The target is an acyl-CoA dehydrogenase family protein from Burkholderiaceae.

Target sequence: MNLADDPKLATLTRTSNAIANPLMLDDVIAEIAARRDEFDQLSHVPRDMIATMKRARIFRASTPKCFGGDALAPADFLRVLERIAVADGSTAWVAAFGSANVYLAALPVETQREIYANGPDQVFAGGLYPIQPAAAAAGGWTVSGQWHFASGCKGADWIGVGIGGAPAGSDSPNAGKPLTAVFRAEEVEIVDNWDVVGMQGTGSHDLRLKDKFVADSWTFMRGSSA

Starting minibinder sequence: GDDDFDDILDMIEGLDDDDDDTADVLVILFRILVDDVEEKQRNNRELLELDSDPDRHSRFIYPNDDEQFDEMFEKLEKLFMAIVEKFRRRRR

Folding the sequences together gives this model.
């Protein structure tokens, strides 16, 4: 008997889909294992799999409770990643770096509220290197460049890129230190150039931007708290 | 610690082009990171338990988890760069 065809289980499943279902993680891990060759052929984890991972609470695991997340302690979060890695290393890589709180917690709290306004399951991808120069503009920066190794970028909601901040010796708090500039994923061009042996499913494609403005409140220095 | 992470980097130098070897390295890395984080949390709890000031429990409720996450992801990024550089040279 298919569990979806059992009237009692079908009713419970529909009710539970609005609330996290603990059995969902085991099912998602099994699906990842079954589809890992597909991810390798696509050179990324496709968005339907990302959506399924969101429903299994993978991307809200590290999100603070004030934004509707589970706020797992670091060790518990790492154990979720370990379980995924047993099924597929590339998908675990995407889940690790795609967990938005890991990077975006350094943004101002008001920016974080805007990020999580649509829910706790926000997915991040970072093309942090090479650091690209950016032109200072009123209240922010004008960003152009191409960045490498943006794991999970095809499934991301938010994309970060590494830019040069204020020059060394200036009065700026980030003088001589790079920034990460954060954009909505649809603002960033993805260059389909991830064609490697091993780790194909990470989808670590290049990112490209031309003359895109980012406000200071959407930039952070890595290793900083907001 | 750091010696365990250097051992992982040495394992990367010995990897073949097989995806399964990369998965094994990632599982080992996550296990080492879990052990490191749990040790740091135990040490913090021991220090807090020696402090009998009842108003100090708020420090225990909100450990500096952001530093632990930052350290964790710095190590992951370093490992990622090592893996990518190894496999980039072996593109088909």
């Amino acid at each position: 008997m298919n569990l979806a065809d059992d009237p009692k289980l079908a009713t419970l499943t529909r009710t539970s889909n609005a609330i996290a279902n603990p059995l969902m993680l085991d099912d998602v891990i099994a699906e990842i294992a079954a589809r890992r060759d597909e991810f390798d052929q696509l050179s990324h984890v496709p968005r339907d799999m990302i959506a399924t991972m969101k429903r299994a609470r993978i991307f809200r695991a590290s999100t603070p409770k004030c934004f509707g997340g589970d706020a797992l302690a670091p060790a518990d979060f790492l154990r979720v990643l370990e379980r995924i890695a047993v099924a597929d290393g590339s998908t675990a890589w995407v889940a690790a770096f795609g967990s938005a709180n890991v990077y975006l917690a350094a943004l101002p709290v008001e920016t974080q509220r805007e990020i999580y306004a649509n829910g706790p399951d926000q997915v991040f991808a970072g093309g942090l290197y090479p650091i690209q120069p950016a032109a200072a503009a009123a209240g922010g920066w004008t960003v152009s460049g191409q960045w490498h190794f943006a794991s999970g970028c095809k499934g991301a909601d938010w994309i970060g890129v590494g830019i040069g901040g204020a020059p060394a010796g200036s009065d700026s708090p980030n003088a001589g230190k790079p920034l990460t500039a954060v954009f909505r994923a649809e603002e960033v061009e993805i260059v389909d150039n991830w064609d490697v042996v091993g780790m194909q499913g990470t989808g670590s494609h290049d990112l490209r931007l031309k003359d895109k403005f980012v406000a200071d409140s959407w930039t952070f220095m890595r290793g900083s708290s907001a | 610690g750091d010696d365990d992470f250097d051992d992982i980097l040495d394992m990367i130098e010995g990897l073949d082009d097989d995806d399964d070897d990369t998965a094994d390295v990632l599982v080992i890395l996550f296990r080492i990171l879990v052990d490191d984080v749990e040790e740091k949390q135990r040490n913090n709890r021991e220090l807090l338990e020696l402090d009998s000031d009842p108003d100090r429990h708020s420090r225990f409720i909100y450990p500096n988890d952001d530093e632990q996450f930052d350290e964790m992801f710095e190590k992951l990024e370093k490992l990622f760069m090592a893996i990518v550089e190894k496999f980039r040279r072996r593109r088909r």

Nothing here is measured experimentally: the structures and binding effects are all computational predictions.

Does R88Q/R91K improve, impair or maintain binding? It is predicted to maintain it, and the starting design stays. In the binder's terminal loop, residue 88 trades the target's Phe149 for Val196, while residue 91 gives up its hydrogen bonds to the backbone of Asn193 and Asp195. Those arginine contacts appear dispensable.

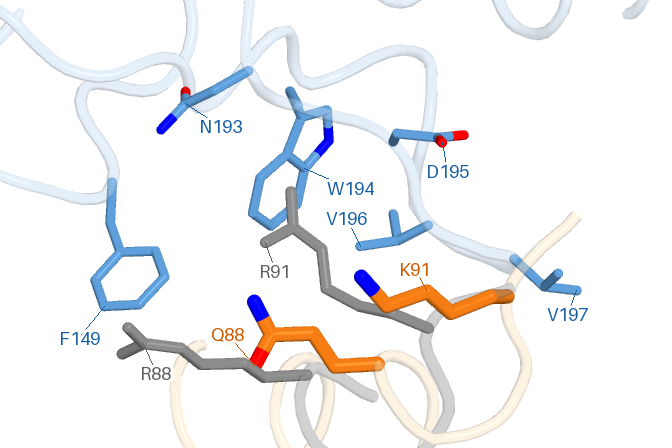
R88Q/R91K near the target's Phe149 and Asn193 to Val197, with old side chains gray, new ones orange and target residues blue. Only one of the repeated predictions is pictured each time, with dashes for its possible hydrogen bonds; the text counts only contacts that most of the models share.

How should L26T/D65Y/R91K compare with the starting design? Predicted binding is far better, making this the best design so far. In the binder's second helix, Thr26 keeps leucine's packing on the target's Gly89 and Trp93, leaves Met199, and adds a hydrogen bond to Trp93. The binder's Lys91 now forms a salt bridge with the target's Asp195, while position 65 makes no steady contact before or after. The binder also shifts, so no single mutation can take the credit.

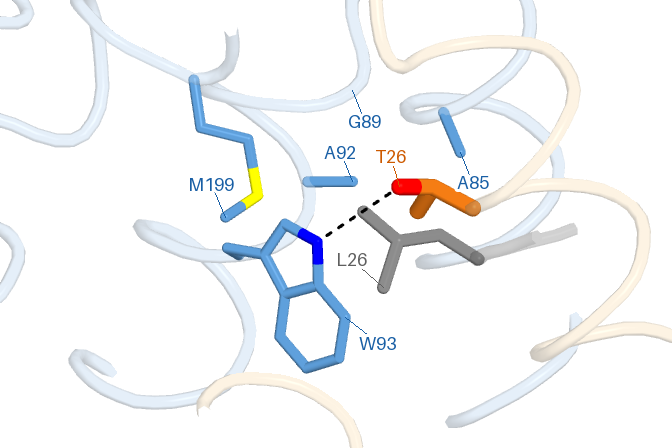
L26T beside the target's Gly89, Trp93 and Met199.

Gain, loss or no change from Q41E/F73Y? Essentially no change is predicted, and neither mutation is kept. The binder's residue 41 still hydrogen-bonds to the target's Ala75 backbone. In the third helix, Tyr73 gains a hydrogen bond to the target's Ala96 backbone but loses Phe77 and Ala100 as the pose shifts, perhaps an even trade.

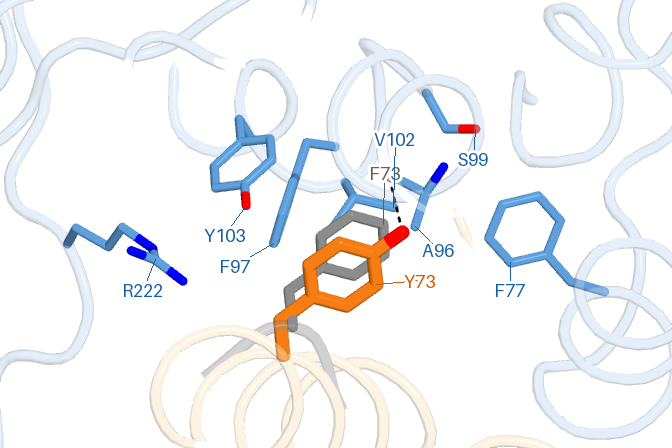
F73Y among the target's Phe77, Ala96, Phe97, Val102 and Tyr103.

Might D21S/V37A be expected to bind more poorly? No, it should bind better, and it becomes the best design so far. The binder's residue 21 has no steady contact in either form. Its Ala37 touches only the target's Ala75, where valine also reached Pro74 and Leu78. Lost contacts hardly explain a gain, though a smaller side chain may let the helix settle more comfortably.

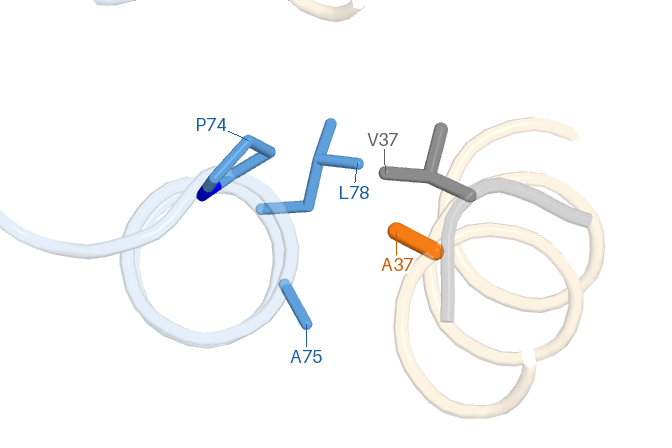
V37A facing the target's Pro74, Ala75 and Leu78.

Does F60L/L76E bring about stronger binding? No, predicted binding weakens sharply, and the variant is dropped. The binder's loop residue 60 has no steady contact either way. Its Leu76 rested on the target's Trp93, whereas glutamate only grazes that hydrophobic patch. The pose shifts, and neighboring binder residues lose the target's Phe77. A charge on so oily a surface is the likely culprit.

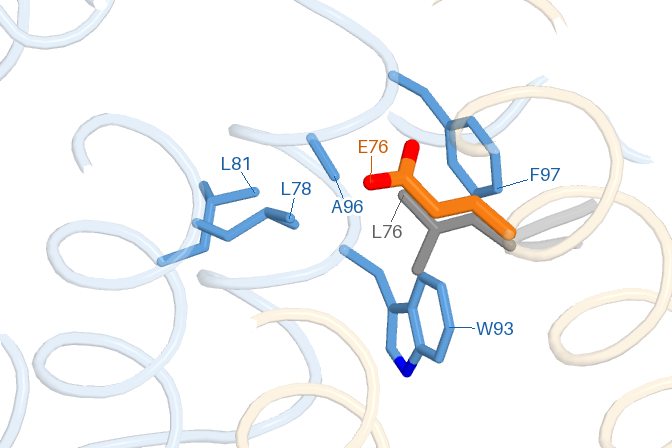
L76E near the target's Leu78, Trp93, Ala96 and Phe97.

If T22I/Q68M were built, would it beat the best design so far? Most likely yes, by the prediction, and both mutations carry forward. The binder's Ile22 gives up threonine's hydrogen bond to the target's Gly198 backbone but packs against both Gly198 and Met199. Its Met68 lies on the target's Pro74, as glutamine did. Greasier side chains plausibly suit both spots, and the gain comes even though the binder's Thr26 loses its hydrogen bond.

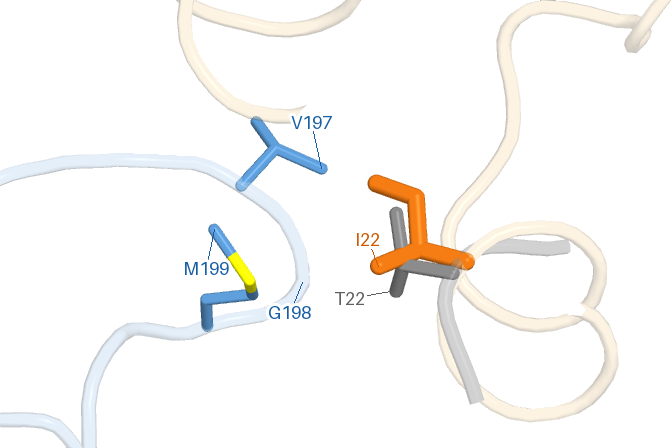
T22I against the target's Val197, Gly198 and Met199.

Will V84A/R89Q improve, impair or maintain binding? It likely maintains it in the model, so the variant is set aside. The binder's Ala84 keeps the target's Phe149 but no longer reaches Trp194, and its residue 89 loses only a glancing touch on Asp195. Neither contact seems essential here.

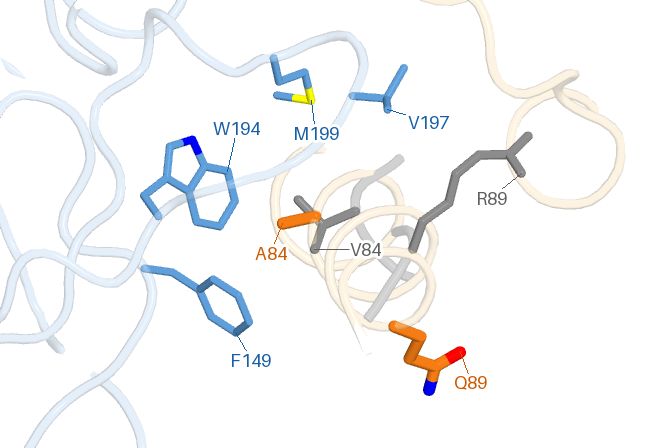
V84A/R89Q with the target's Phe149, Trp194, Val197 and Met199.

What should we expect of A37L/R89T against the best design so far? Predicted binding is worse, and we keep neither mutation. The binder's Thr89 sheds the same faint contact that glutamine just did. Its Leu37 meets the target's Pro74 and Ala75, just as alanine does by now, so the added bulk finds no new partner. Alongside the earlier V37A variant, this suggests limited room.

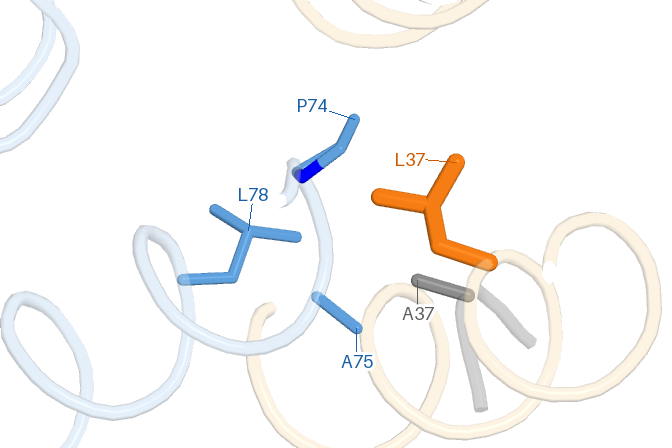
A37L facing the target's Pro74, Ala75 and Leu78.

Is M72I/F80Y a gain, a loss or no change? The prediction is about even, so the best design so far stands. The binder's Ile72 keeps the target's Leu78 but loses Phe77. Its Tyr80 stays on the target's Trp93, Phe97 and Thr202, exchanging Trp194 and Met199 for hydrogen bonds to Ser151, Thr202 and Ser204. The pocket apparently accommodates a hydroxyl, with no net reward in this pairing.

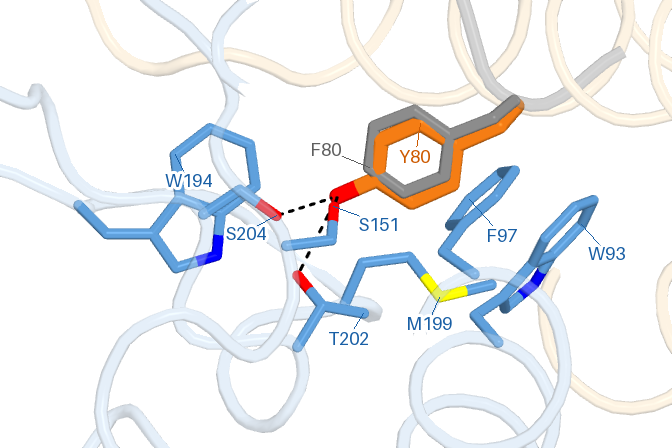
F80Y among the target's Trp93, Phe97, Ser151, Thr202 and Ser204.

Might L33Q/V34S bind more poorly? Yes, far poorer binding is expected, and it is discarded. The binder's Leu33 and Val34 both covered the target's Leu78, with Val34 also against Arg79. In the shifted pose, Gln33 merely brushes the target's Arg36 and Asp40, and Ser34 has no steady partner. Making both positions polar probably removes a hydrophobic anchor.

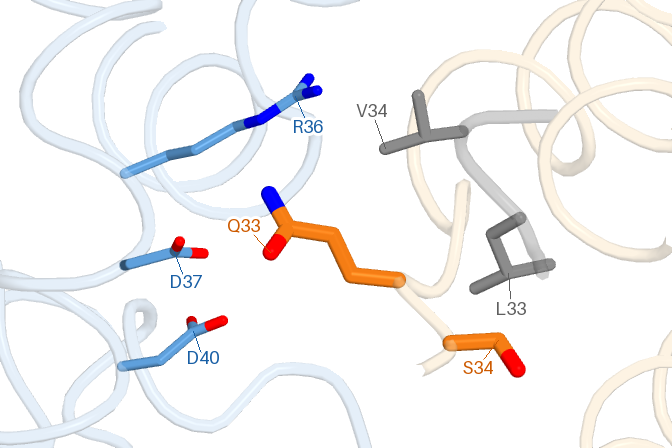
L33Q/V34S near the target's Arg36, Asp37 and Asp40, with the old binder laid onto the new pose.

Does F80L/R92Y strengthen binding? No, it is predicted to weaken it and is not kept. The binder's last residue makes no steady contact in either form. Its Phe80, however, spanned the target's Trp93, Phe97, Trp194, Met199 and Thr202, and leucine retains only Trp93. Since tyrosine was tolerated, this pocket seems to need an aromatic ring's reach.

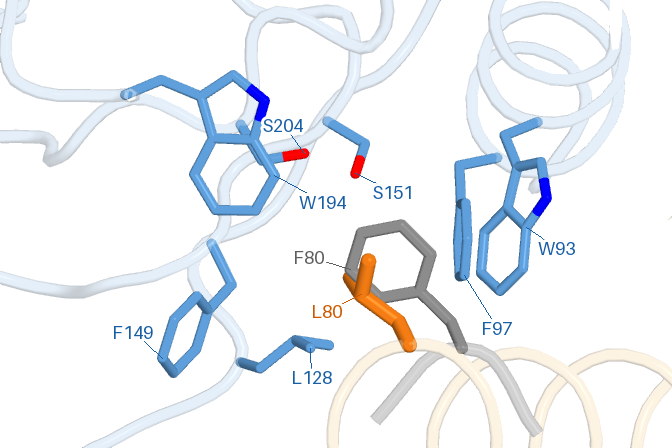
F80L among the target's Trp93, Phe97, Phe149 and Trp194.

Would T26H/F30I/M81L beat the best design so far? Probably not; it falls short in the prediction and is dropped. The binder's His26 hydrogen-bonds to the target's Trp93 and adds Gly89 and Met199, while its Leu81 adds Tyr129 to the existing Phe149 contact. But the binder's Ile30 holds only the target's Leu81 and Glu82, losing Ala85 and Ala92. That lost coverage may outweigh the additions.

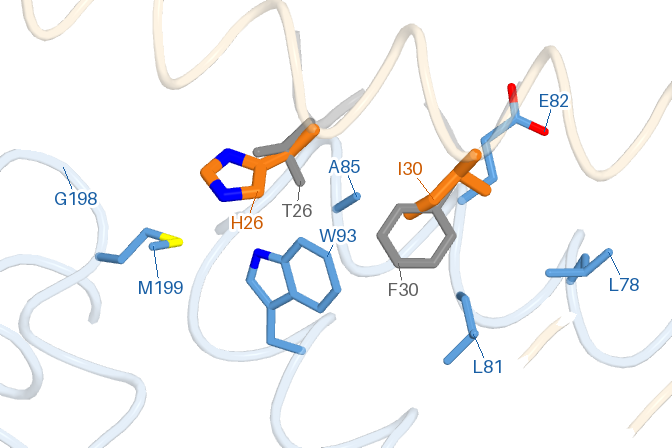
T26H/F30I near the target's Leu81, Glu82, Ala85, Trp93 and Met199.

Does F69Y/V84A improve, impair or maintain binding? It is predicted to improve it, giving a new best design so far. The binder's Tyr69 keeps the target's Pro74 and Phe77, trades Val102 for Ser62 and Ala73, and hydrogen-bonds to the Leu72 backbone. The binder's Ala84 again lets go of the target's Trp194. Because V84A appeared earlier in a neutral variant, the tyrosine is the likelier contributor, its hydroxyl suiting an exposed loop backbone.

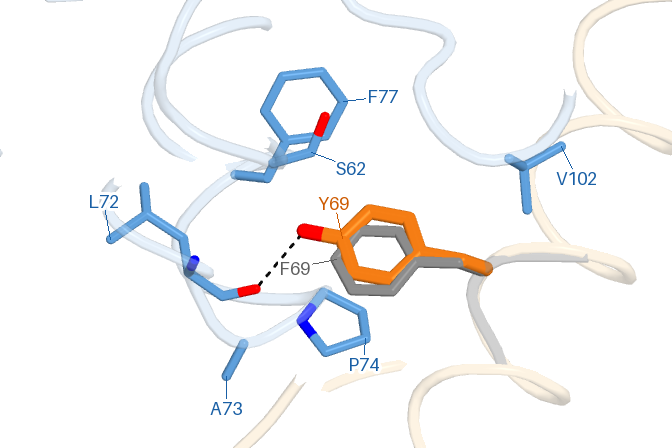
F69Y beside the target's Ser62, Leu72, Ala73, Pro74 and Phe77.

How should V34T/L76Y/R89H fare against the best design so far? Predicted binding is comparable, and nothing carries forward. The binder's Thr34 preserves valine's packing and hydrogen-bonds to the target's Leu78 backbone. Its Tyr76 extends beyond the target's Trp93 and Phe97 to Leu78, Leu81 and Ala96. Its His89 keeps a backbone hydrogen bond to the target's Asp195 but loses the salt bridge arginine has by now formed there. Gains and losses may cancel.

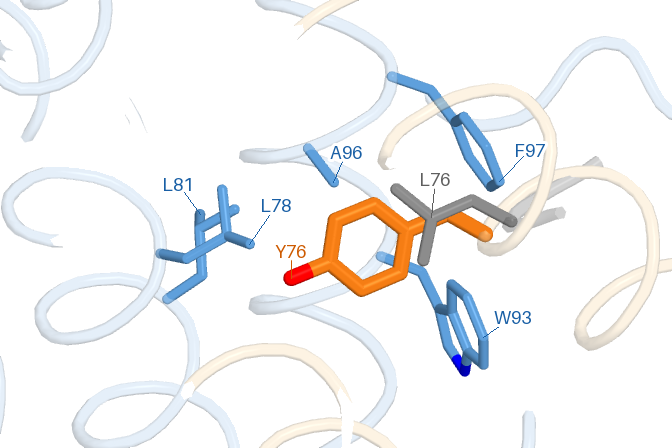
L76Y among the target's Leu78, Leu81, Trp93, Ala96 and Phe97.

Gain, loss or no change from F30I/Q41W/R90Q? A large loss is predicted, and the variant is rejected. The binder's Ile30 again misses the target's Ala85 and Ala92. Its Trp41 forfeits glutamine's hydrogen bond to the target's Ala75 backbone and only skims Ala73, while its residue 90 had little contact to lose. Both F30I variants fare worse, which points to the ring's value without isolating it.

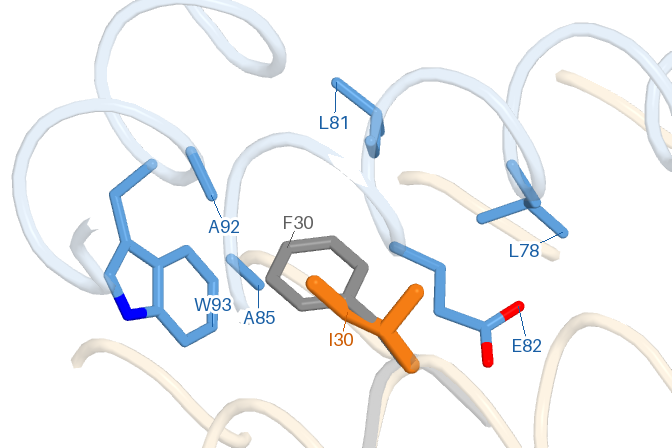
F30I facing the target's Leu81, Glu82, Ala85 and Ala92.

Might V34L/F73H/L76A be expected to bind more poorly? Yes, it should, so it too is left behind. The binder's Leu34 adds the target's Ala75, but its His73 loses Phe77, Ser99 and Ala100 while gaining a hydrogen bond to Tyr103. The binder's Ala76 keeps the target's Phe97 and loses Trp93. Thinner hydrophobic packing along the third helix is a plausible cause.

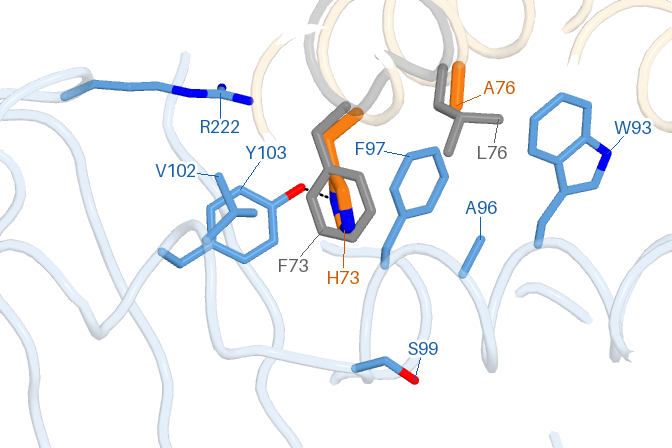
F73H/L76A near the target's Trp93, Phe97, Val102 and Tyr103.

Does D19Q/E71R bring about stronger binding? No, predicted binding roughly matches the best design so far, which stays. The binder's residue 19 swaps a hydrogen bond to the target's Gly198 backbone for others to Arg36, Asp37 and Asp40, while its residue 71 has no steady contact either way. Rearranging polar contacts at this edge seems to buy little.

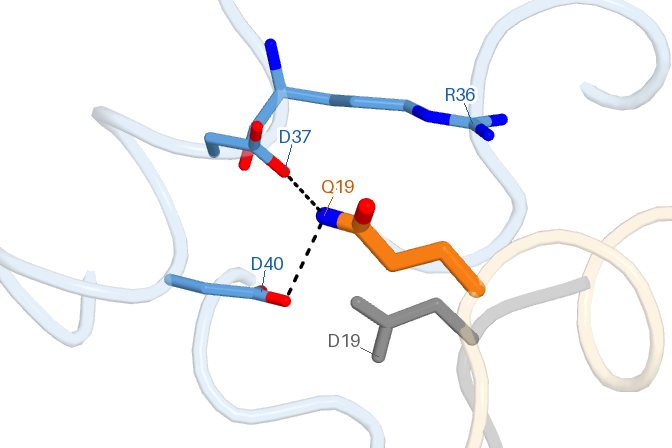
D19Q near the target's Arg36, Asp37 and Asp40, with the old binder laid onto the new pose.

The best design overall carries D21S/T22I/L26T/V37A/D65Y/Q68M/F69Y/V84A/R91K. It is predicted to bind far better than the start, with a confidently modelled interface.

Final sequence: GDDDFDDILDMIEGLDDDDDSIADVTVILFRILVDDAEEKQRNNRELLELDSDPDRHSRFIYPNYDEMYDEMFEKLEKLFMAIAEKFRRRKR

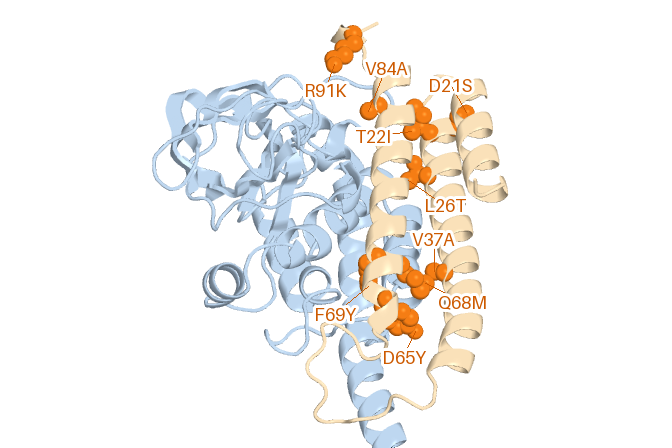
The whole final complex, with the target pale blue, the binder pale orange and side chains that differ from the start as orange spheres.

So what does this target want? The predictions favor broad hydrophobic coverage from the binder's second and third helices. That means an aromatic ring at binder position 30 over the target's Leu81 to Ala92, phenylalanine or tyrosine at 73 against Val102 and Tyr103, and either again at 80 against Trp93 and Phe97. Binder position 76 suits leucine or tyrosine, and Leu33 with valine or threonine at 34 covers the target's Leu78.

Around that core, the favored designs have a small residue at binder position 37, threonine at 26, and nonpolar side chains at 22 and 68. They also have Gln41 and Tyr69 hydrogen-bonding to the target's backbone. The predictions discourage a charge or alanine at 76, making 33 and 34 polar together, bulk at 37 or 41, and replacing the large rings at 30, 73 or 80 with smaller side chains. These preferences are inferred from mutations made in combination, and extra hydrogen bonds do not reliably make up for lost packing.